The target was a single-stranded DNA-binding protein from Bacteroidales.

Target sequence: MKKIENSFCVSGFIGQDATIREFQNASVARFSLAVSHGEKDKEGKVQYTSAFVNLEAWRKNEAKSSFDILKKGTLITCQGYLKPETWTGEDGKERNRINWVVTKFYPAEEIEQGKKG

Starting nanobody, numbered sequentially along the chain: QVQLVESGGGLVQAGGSLRLSCAASGSGYRILDAGWYRQAPGKQRDFLAVILSDGSTTYADSVKGRFTISRDNAKNTAYLQMNSLKVEDTAVYYCAAILVGSGARGYWGQGTQVTVSS

Predicted complex (target, then binder):
Amino acid sequence: MKKIENSFCVSGFIGQDATIREFQNASVARFSLAVSHGEKDKEGKVQYTSAFVNLEAWRKNEAKSSFDILKKGTLITCQGYLKPETWTGEDGKERNRINWVVTKFYPAEEIEQGKKG
Amino acid sequence: QVQLVESGGGLVQAGGSLRLSCAASGSGYRILDAGWYRQAPGKQRDFLAVILSDGSTTYADSVKGRFTISRDNAKNTAYLQMNSLKVEDTAVYYCAAILVGSGARGYWGQGTQVTVSS
Repeated sequence: MKKIENSFCVSGFIGQDATIREFQNASVARFSLAVSHGEKDKEGKVQYTSAFVNLEAWRKNEAKSSFDILKKGTLITCQGYLKPETWTGEDGKERNRINWVVTKFYPAEEIEQGKKG
Repeated sequence: QVQLVESGGGLVQAGGSLRLSCAASGSGYRILDAGWYRQAPGKQRDFLAVILSDGSTTYADSVKGRFTISRDNAKNTAYLQMNSLKVEDTAVYYCAAILVGSGARGYWGQGTQVTVSS
């Protein structure tokens, strides 16, 4: 089986310009993506919620210019996977979080098979 | 098929105002988040404003204080109120949105021309 069962694909508006940090061999862009949801209540009225999801994308340093589209207000599609991160705290207890790691991102124009027409 | 339709563009004198509307056509598709953009000839498309489903807003610095994004959920419509228009605001204005039930795909309108004369 060559398919991965740990993936996401989400589109939304970027909340603020990405913060970029450079390391020796790679750079990371960290940014937020607005995610909204609407559901009908018992009376048929739609109730809305919104939140920002924090995402990170990695590129080799020579490809860092690809981050230039990660600007406030960009309507973007992000594909990636959820990365569990675990560590043992100084109190000896296991702690964890979920990182949203973006492997592919592009303007949410049409669909992934095409760009602007 | 879902379409976003902009309206309200036209010719206006500098210092004037226009209100653009963006309505989602198609039964059952409601606007979750909406944004406004513009593109002048030979230039890249510029972000102007976005409004989320909870009503929160974000603006580009270039239009902050002059443009106001709003929405009317009952009419399934987003608006851009543009005040104190300048000649450099001349562009095609585009609406973009994320819709309920569309699988989080972004949709774009075809644009409406705004021309500001001195």

All structures and outcomes here were predicted by a model, not measured.

The first design changed glycine 35 to aspartate in the binder's CDR1, and predicted binding suffered badly against the starting nanobody. Gly35 had just grazed the target's Phe13, and the variant could not be placed reliably. A charged group probably fitted poorly beside that ring. The starting nanobody remained the running best.

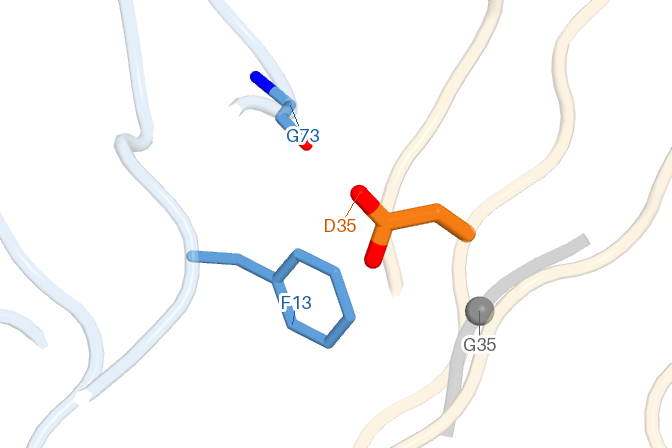
Glycine 35 to aspartate near the target's Phe13 and Gly73, with the old residue gray, the new orange and the target's blue. These views use one predicted model apiece and draw its polar contacts as dashes; the text goes by what most predictions agree on, which may be fewer bonds.

As the model saw it, aspartate 33 to tyrosine in CDR1 was a loss for binding. Asp33 had lain against the target's Phe13 and hydrogen-bonded to Ser36. Tyrosine bonded instead to the target backbone from Ala34 to Ser36, but the binder shifted and its Tyr37 lost contact with Phe13. The new bonds apparently did not repay the disruption.

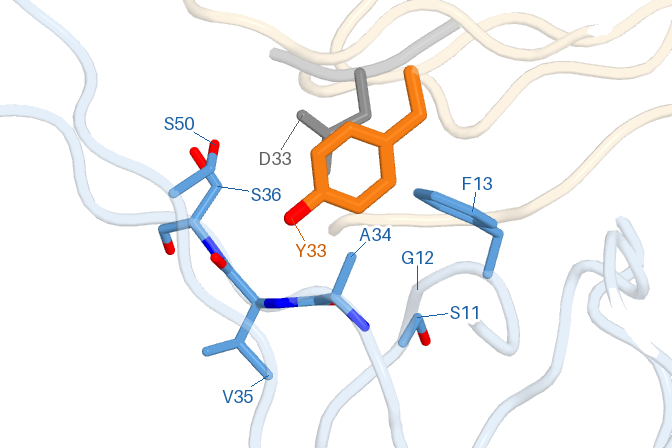
Aspartate 33 to tyrosine, with the target's Phe13, Ala34, Val35 and Ser36.

Leucine 32 to valine in CDR1 yielded a binder predicted to grip far less firmly than the running best. Leu32 had rested against the target's Ser36, His37 and Tyr48. Valine, perhaps too short to span them, gave no dependable pose.

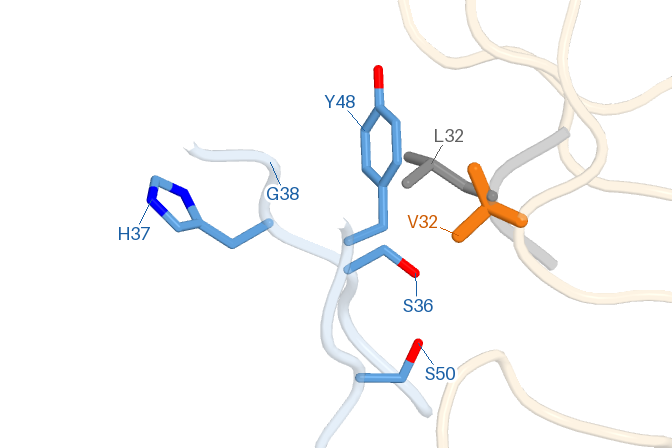
Leucine 32 to valine, with the target's Ser36, His37 and Tyr48.

With arginine 30 to tyrosine in CDR1, predicted binding was essentially unaffected. A hydrogen bond to the target's Tyr48 gave way to packing against Val46 and Tyr48, seemingly an even trade. The edit was not kept.

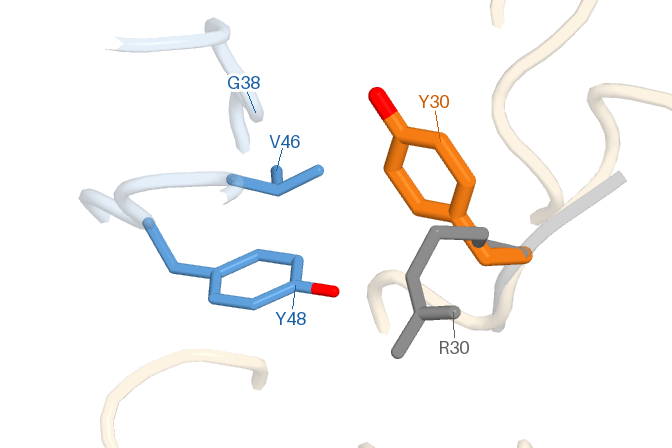
Arginine 30 to tyrosine, with the target's Val46 and Tyr48.

Arginine 105 to leucine in CDR3 was a large loss for modelled binding. Leucine could not replace the salt bridge to the target's Glu110, and the binder's placement became uncertain. Either the lost charge pair or the added hydrophobic group may have been responsible.

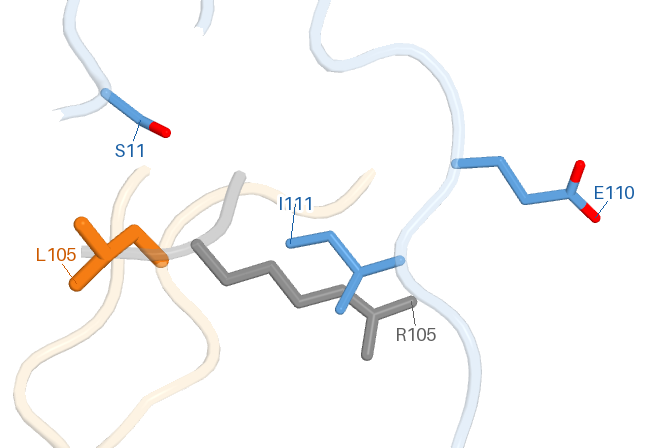
Arginine 105 to leucine, with the target's Ser11, Glu110 and Ile111.

Leucine 52 to isoleucine in CDR2, with isoleucine 98 to phenylalanine in CDR3, yielded a weaker predicted grip. Position 52 exchanged the target's Ser50 for Ala51, while position 98 kept Ser11 but lost Leu75. The binder moved, breaking the bond from its Asp33 to the target's Ser36. Both edits preserved hydrophobicity, suggesting a problem of shape.

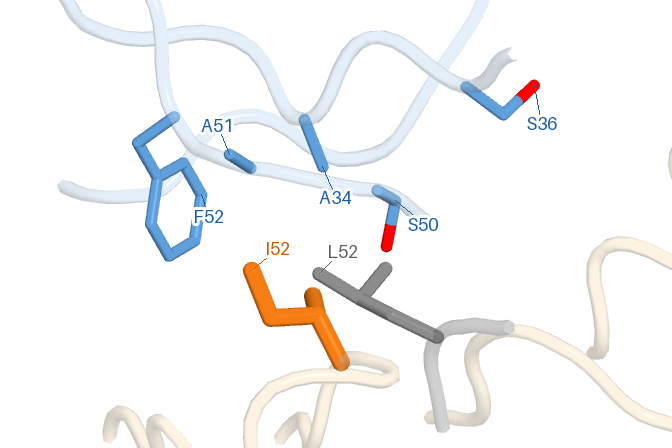
Leucine 52 to isoleucine, with the target's Ala34, Ser50, Ala51 and Phe52.

With aspartate 54 to valine in CDR2 and glycine 106 to alanine in CDR3, predicted binding improved. Asp54 had contacted only the target's Ser50; valine gave up a backbone hydrogen bond there but covered Tyr48, Thr49 and Ser50. Ala106 settled against the target's Leu75, which glycine had only brushed. Closer nonpolar packing at either site could explain the gain, and both edits entered the running best.

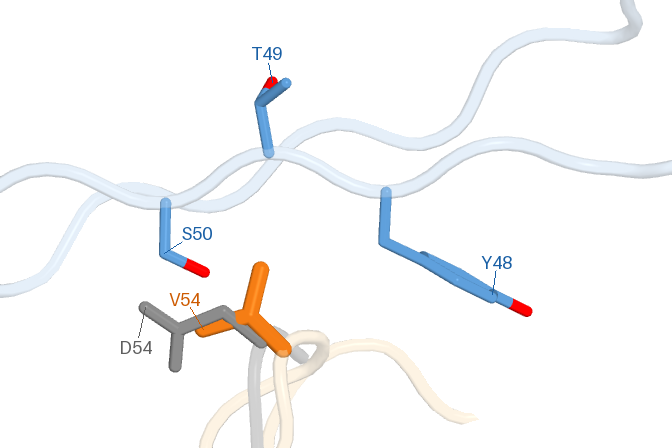
Aspartate 54 to valine, with the target's Tyr48, Thr49 and Ser50.

In the model's view, valine 100 to arginine in CDR3 was a gain for binding. Valine had made no consistent contact, whereas the longer arginine reached the backbone of the target's Gly38 and formed a hydrogen bond. The edit was carried forward.

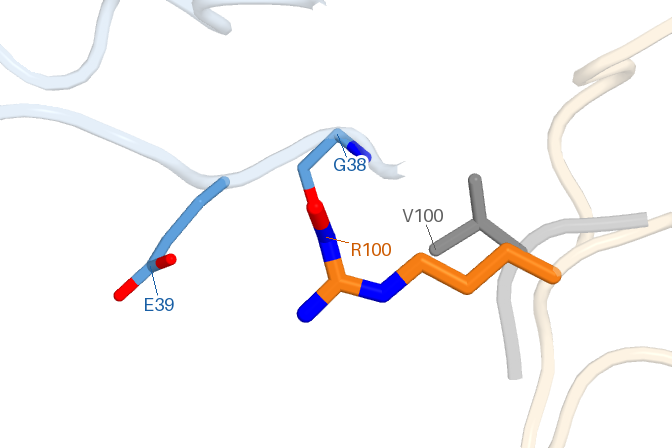
Valine 100 to arginine, with the target's Gly38 and Glu39.

Serine 53 to asparagine in CDR2, with isoleucine 98 to phenylalanine, gave a binder expected to hold far less firmly than the running best. Asn53 lost serine's hydrogen bonds to the target's Ser36 and Ser50. Phe98 added contacts with the target's Phe13 and Ala108, but the pose changed and the binder's Arg30 and Leu32 lost contacts. Extra bulk at either site may have displaced CDR1.

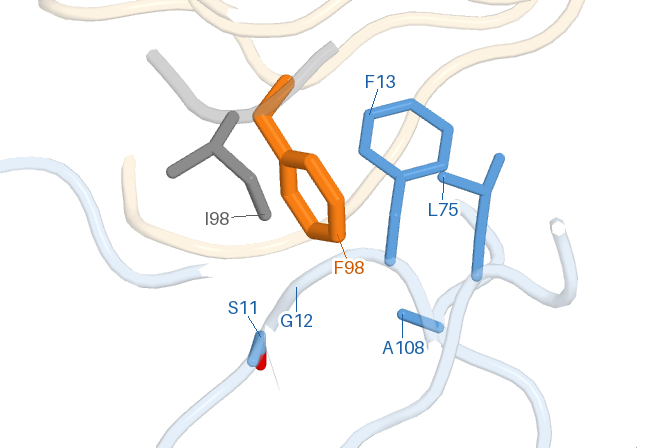
Isoleucine 98 to phenylalanine, with the target's Ser11, Phe13, Leu75 and Ala108.

With alanine 34 to leucine in CDR1, computed binding hardly changed. Both residues only skimmed the target's Phe13, so the larger side chain seemed to add nothing. Alanine stayed.

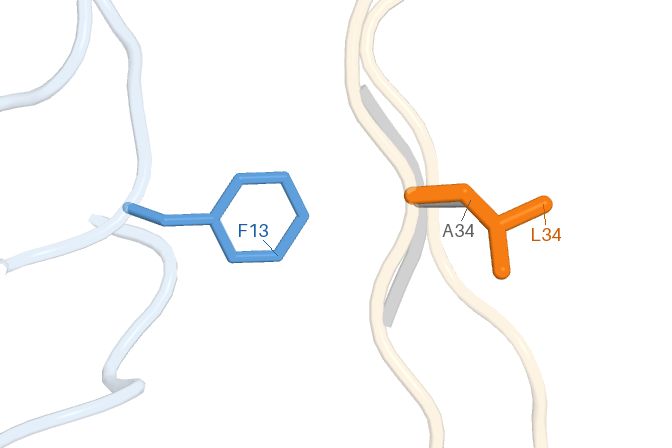
Alanine 34 to leucine, with the target's Phe13.

Valine 50 to asparagine in CDR2, with alanine 106 to leucine, was a large predicted loss for binding. Asn50 still met the target's Phe13, and Leu106 extended beyond Leu75 to Ala108 and Glu109. However, the binder's Ile98 lost the target's Ser11, and binder Trp108 lost its bond to the Ala108 backbone. A polar amide against the ring, or crowding around Leu106, could have been the cause.

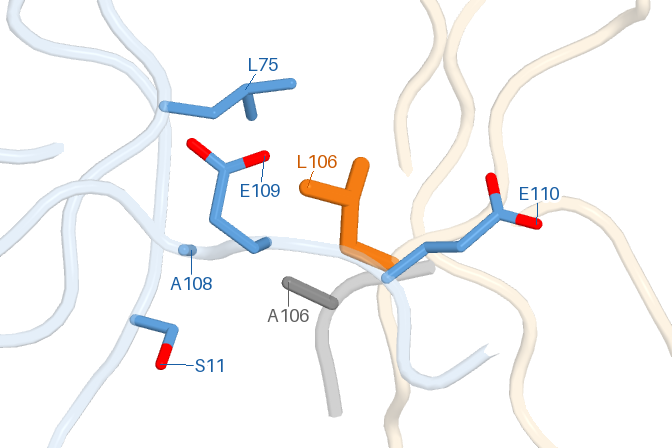
Alanine 106 to leucine, with the target's Leu75, Ala108 and Glu109.

Valine 50 to tryptophan, with valine 54 to glutamine, yielded about the same predicted grip as the running best. Trp50 kept the target's Phe13, added Phe52 and bonded to the Ile14 backbone. Gln54 traded packing against the target's Tyr48 and Thr49 for a hydrogen bond to Ser50. Gains and losses may have cancelled, and neither edit was kept.

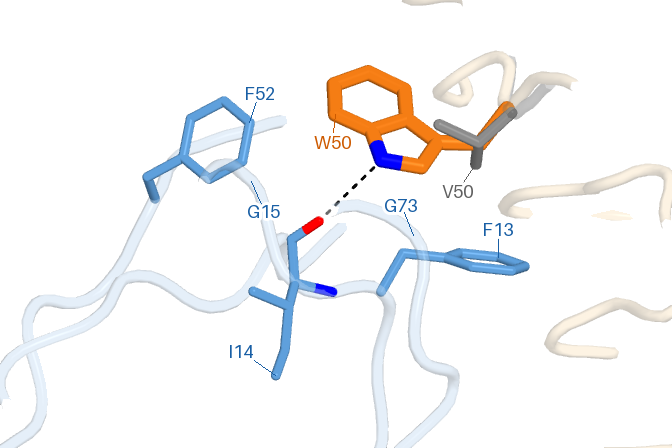
Valine 50 to tryptophan, with the target's Phe13, Ile14 and Phe52.

With aspartate 33 to threonine and serine 53 to tryptophan, predicted binding suffered severely. Both original residues had hydrogen-bonded to the target's Ser36, and no trustworthy pose emerged for the variant. Tryptophan may have lacked room, though the edits' effects could not be separated.

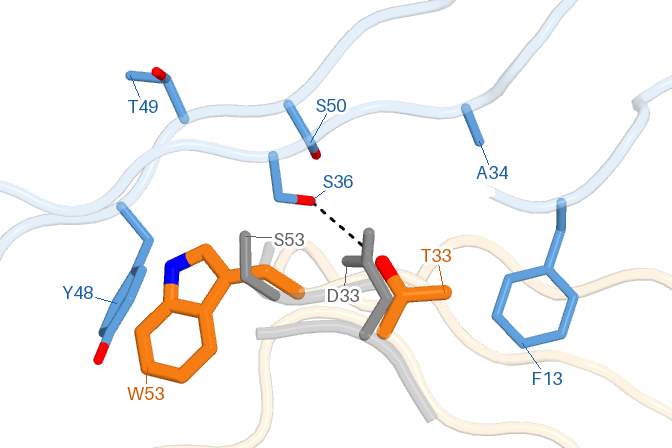
Aspartate 33 to threonine and serine 53 to tryptophan, with the target's Phe13, Ser36, Tyr48 and Ser50.

The model rated arginine 30 to histidine, with glycine 35 to leucine, a heavy loss for binding. Arg30 had contacted the target's Val46 and Tyr48, and the variant could not be positioned with confidence. Since position 30 had tolerated tyrosine while position 35 had rejected aspartate, crowding between Leu35 and the target's Phe13 seemed the likelier cause.

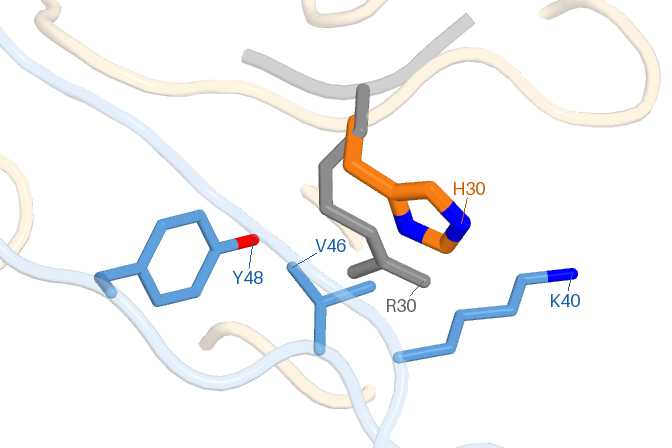
Arginine 30 to histidine, with the target's Lys40, Val46 and Tyr48.

Aspartate 33 to glycine, with alanine 106 to valine, produced a far weaker predicted grip and no reliable pose. Glycine removed the side chain that had met the target's Phe13 and Ser36, while valine added bulk beside its Leu75. Either could have unsettled the interface.

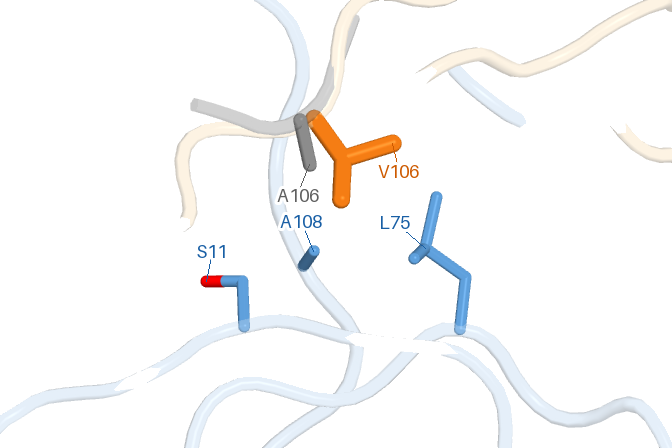
Alanine 106 to valine, laid onto the earlier design's pose, with the target's Ser11, Leu75 and Ala108.

With valine 50 to methionine and leucine 52 to tyrosine, predicted binding suffered. Met50 added the target's Gly73, and Tyr52 left Ser50 for the stretch from Phe13 to Gly15, bonding to the Ile14 backbone. The binder shifted, and contacts lost by its Arg30 and Leu32 probably helped outweigh these gains.

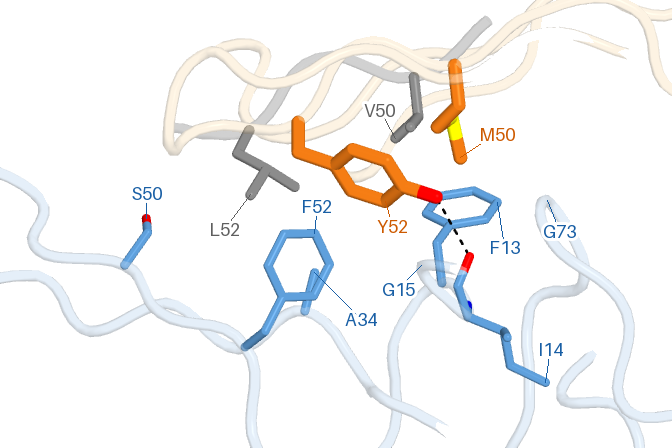
Valine 50 to methionine and leucine 52 to tyrosine, with the target's Phe13, Ile14, Phe52 and Gly73.

Threonine 58 to tryptophan in CDR2, with arginine 105 to glycine, was a predicted gain for binding. Thr58 had touched only the target's Lys72; tryptophan also covered Phe13, Ile14, Gly15 and Phe52 and hydrogen-bonded to the Ile14 backbone. Arg105 no longer had a steady partner in the running best, and glycine found none. The contacts pointed to Trp58, although it was never tested alone. Both edits were kept.

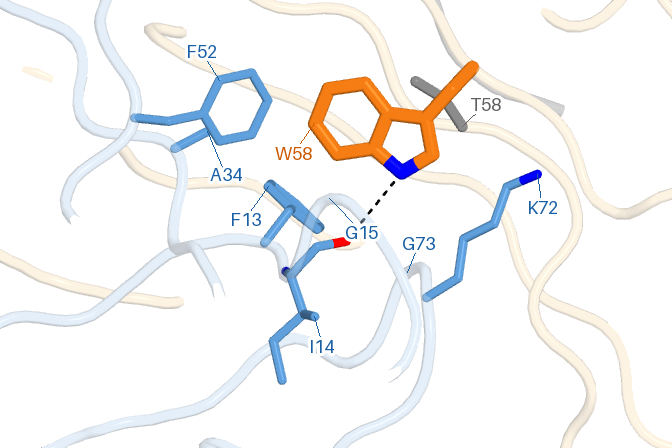
Threonine 58 to tryptophan, with the target's Phe13, Ile14, Gly15, Phe52 and Lys72.

Serine 53 to glycine, with tyrosine 107 to isoleucine in CDR3, yielded a binder predicted to grip about as firmly as the running best. Glycine gave up the hydrogen bonds to the target's Ser36 and Ser50, suggesting they were dispensable here, and position 107 stayed at the fringe of the interface. Neither edit was retained.

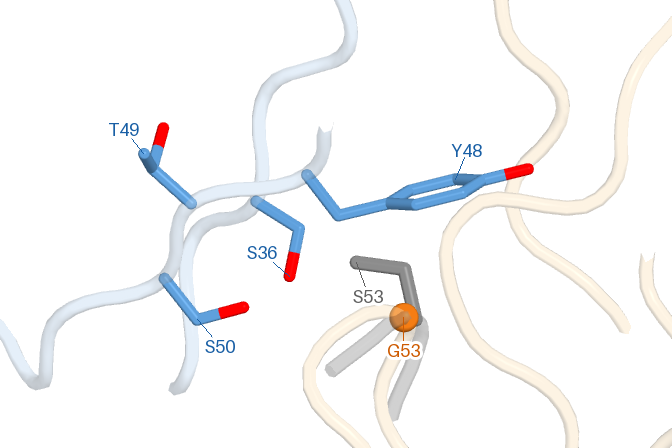
Serine 53 to glycine, with the target's Ser36, Tyr48 and Ser50.

The best design overall combined aspartate 54 to valine, threonine 58 to tryptophan, valine 100 to arginine, arginine 105 to glycine and glycine 106 to alanine. It was predicted to bind far better than the starting nanobody, with a confidently modelled interface.

Final sequence: QVQLVESGGGLVQAGGSLRLSCAASGSGYRILDAGWYRQAPGKQRDFLAVILSVGSTWYADSVKGRFTISRDNAKNTAYLQMNSLKVEDTAVYYCAAILRGSGAGAYWGQGTQVTVSS

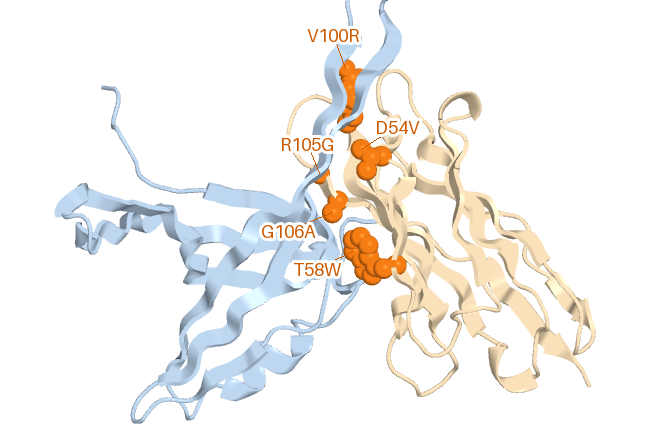
The final complex, with the target pale blue, the binder pale orange and the side chains that differ from the start as orange spheres.

Overall, the predictions favored a binder that surrounded the target's Phe13 with Asp33, Tyr37, Val50 and a large aromatic at position 58. They favored aliphatic Leu32 and Val54 against the target's Tyr48, Leu52 against its Ala34, and nonpolar Ile98, Ala106 and Trp108 around its Leu75. Hydrogen bonds supplemented this packing, from binder Asp33 to the target's Ser36 and from Tyr37, Trp58 and the long Arg100 to the target backbone.

The predictions disfavored shortening the binder's Leu32, replacing Asp33, adding a side chain at Gly35 or placing leucine at 105. Larger residues at 53 and 98, replacements for Leu52 and anything tried beyond alanine at 106 also fared poorly, though only in paired edits. Added contacts tended to help predicted binding when the pose held, and did not when they came with a shift that cost CDR1 its existing contacts.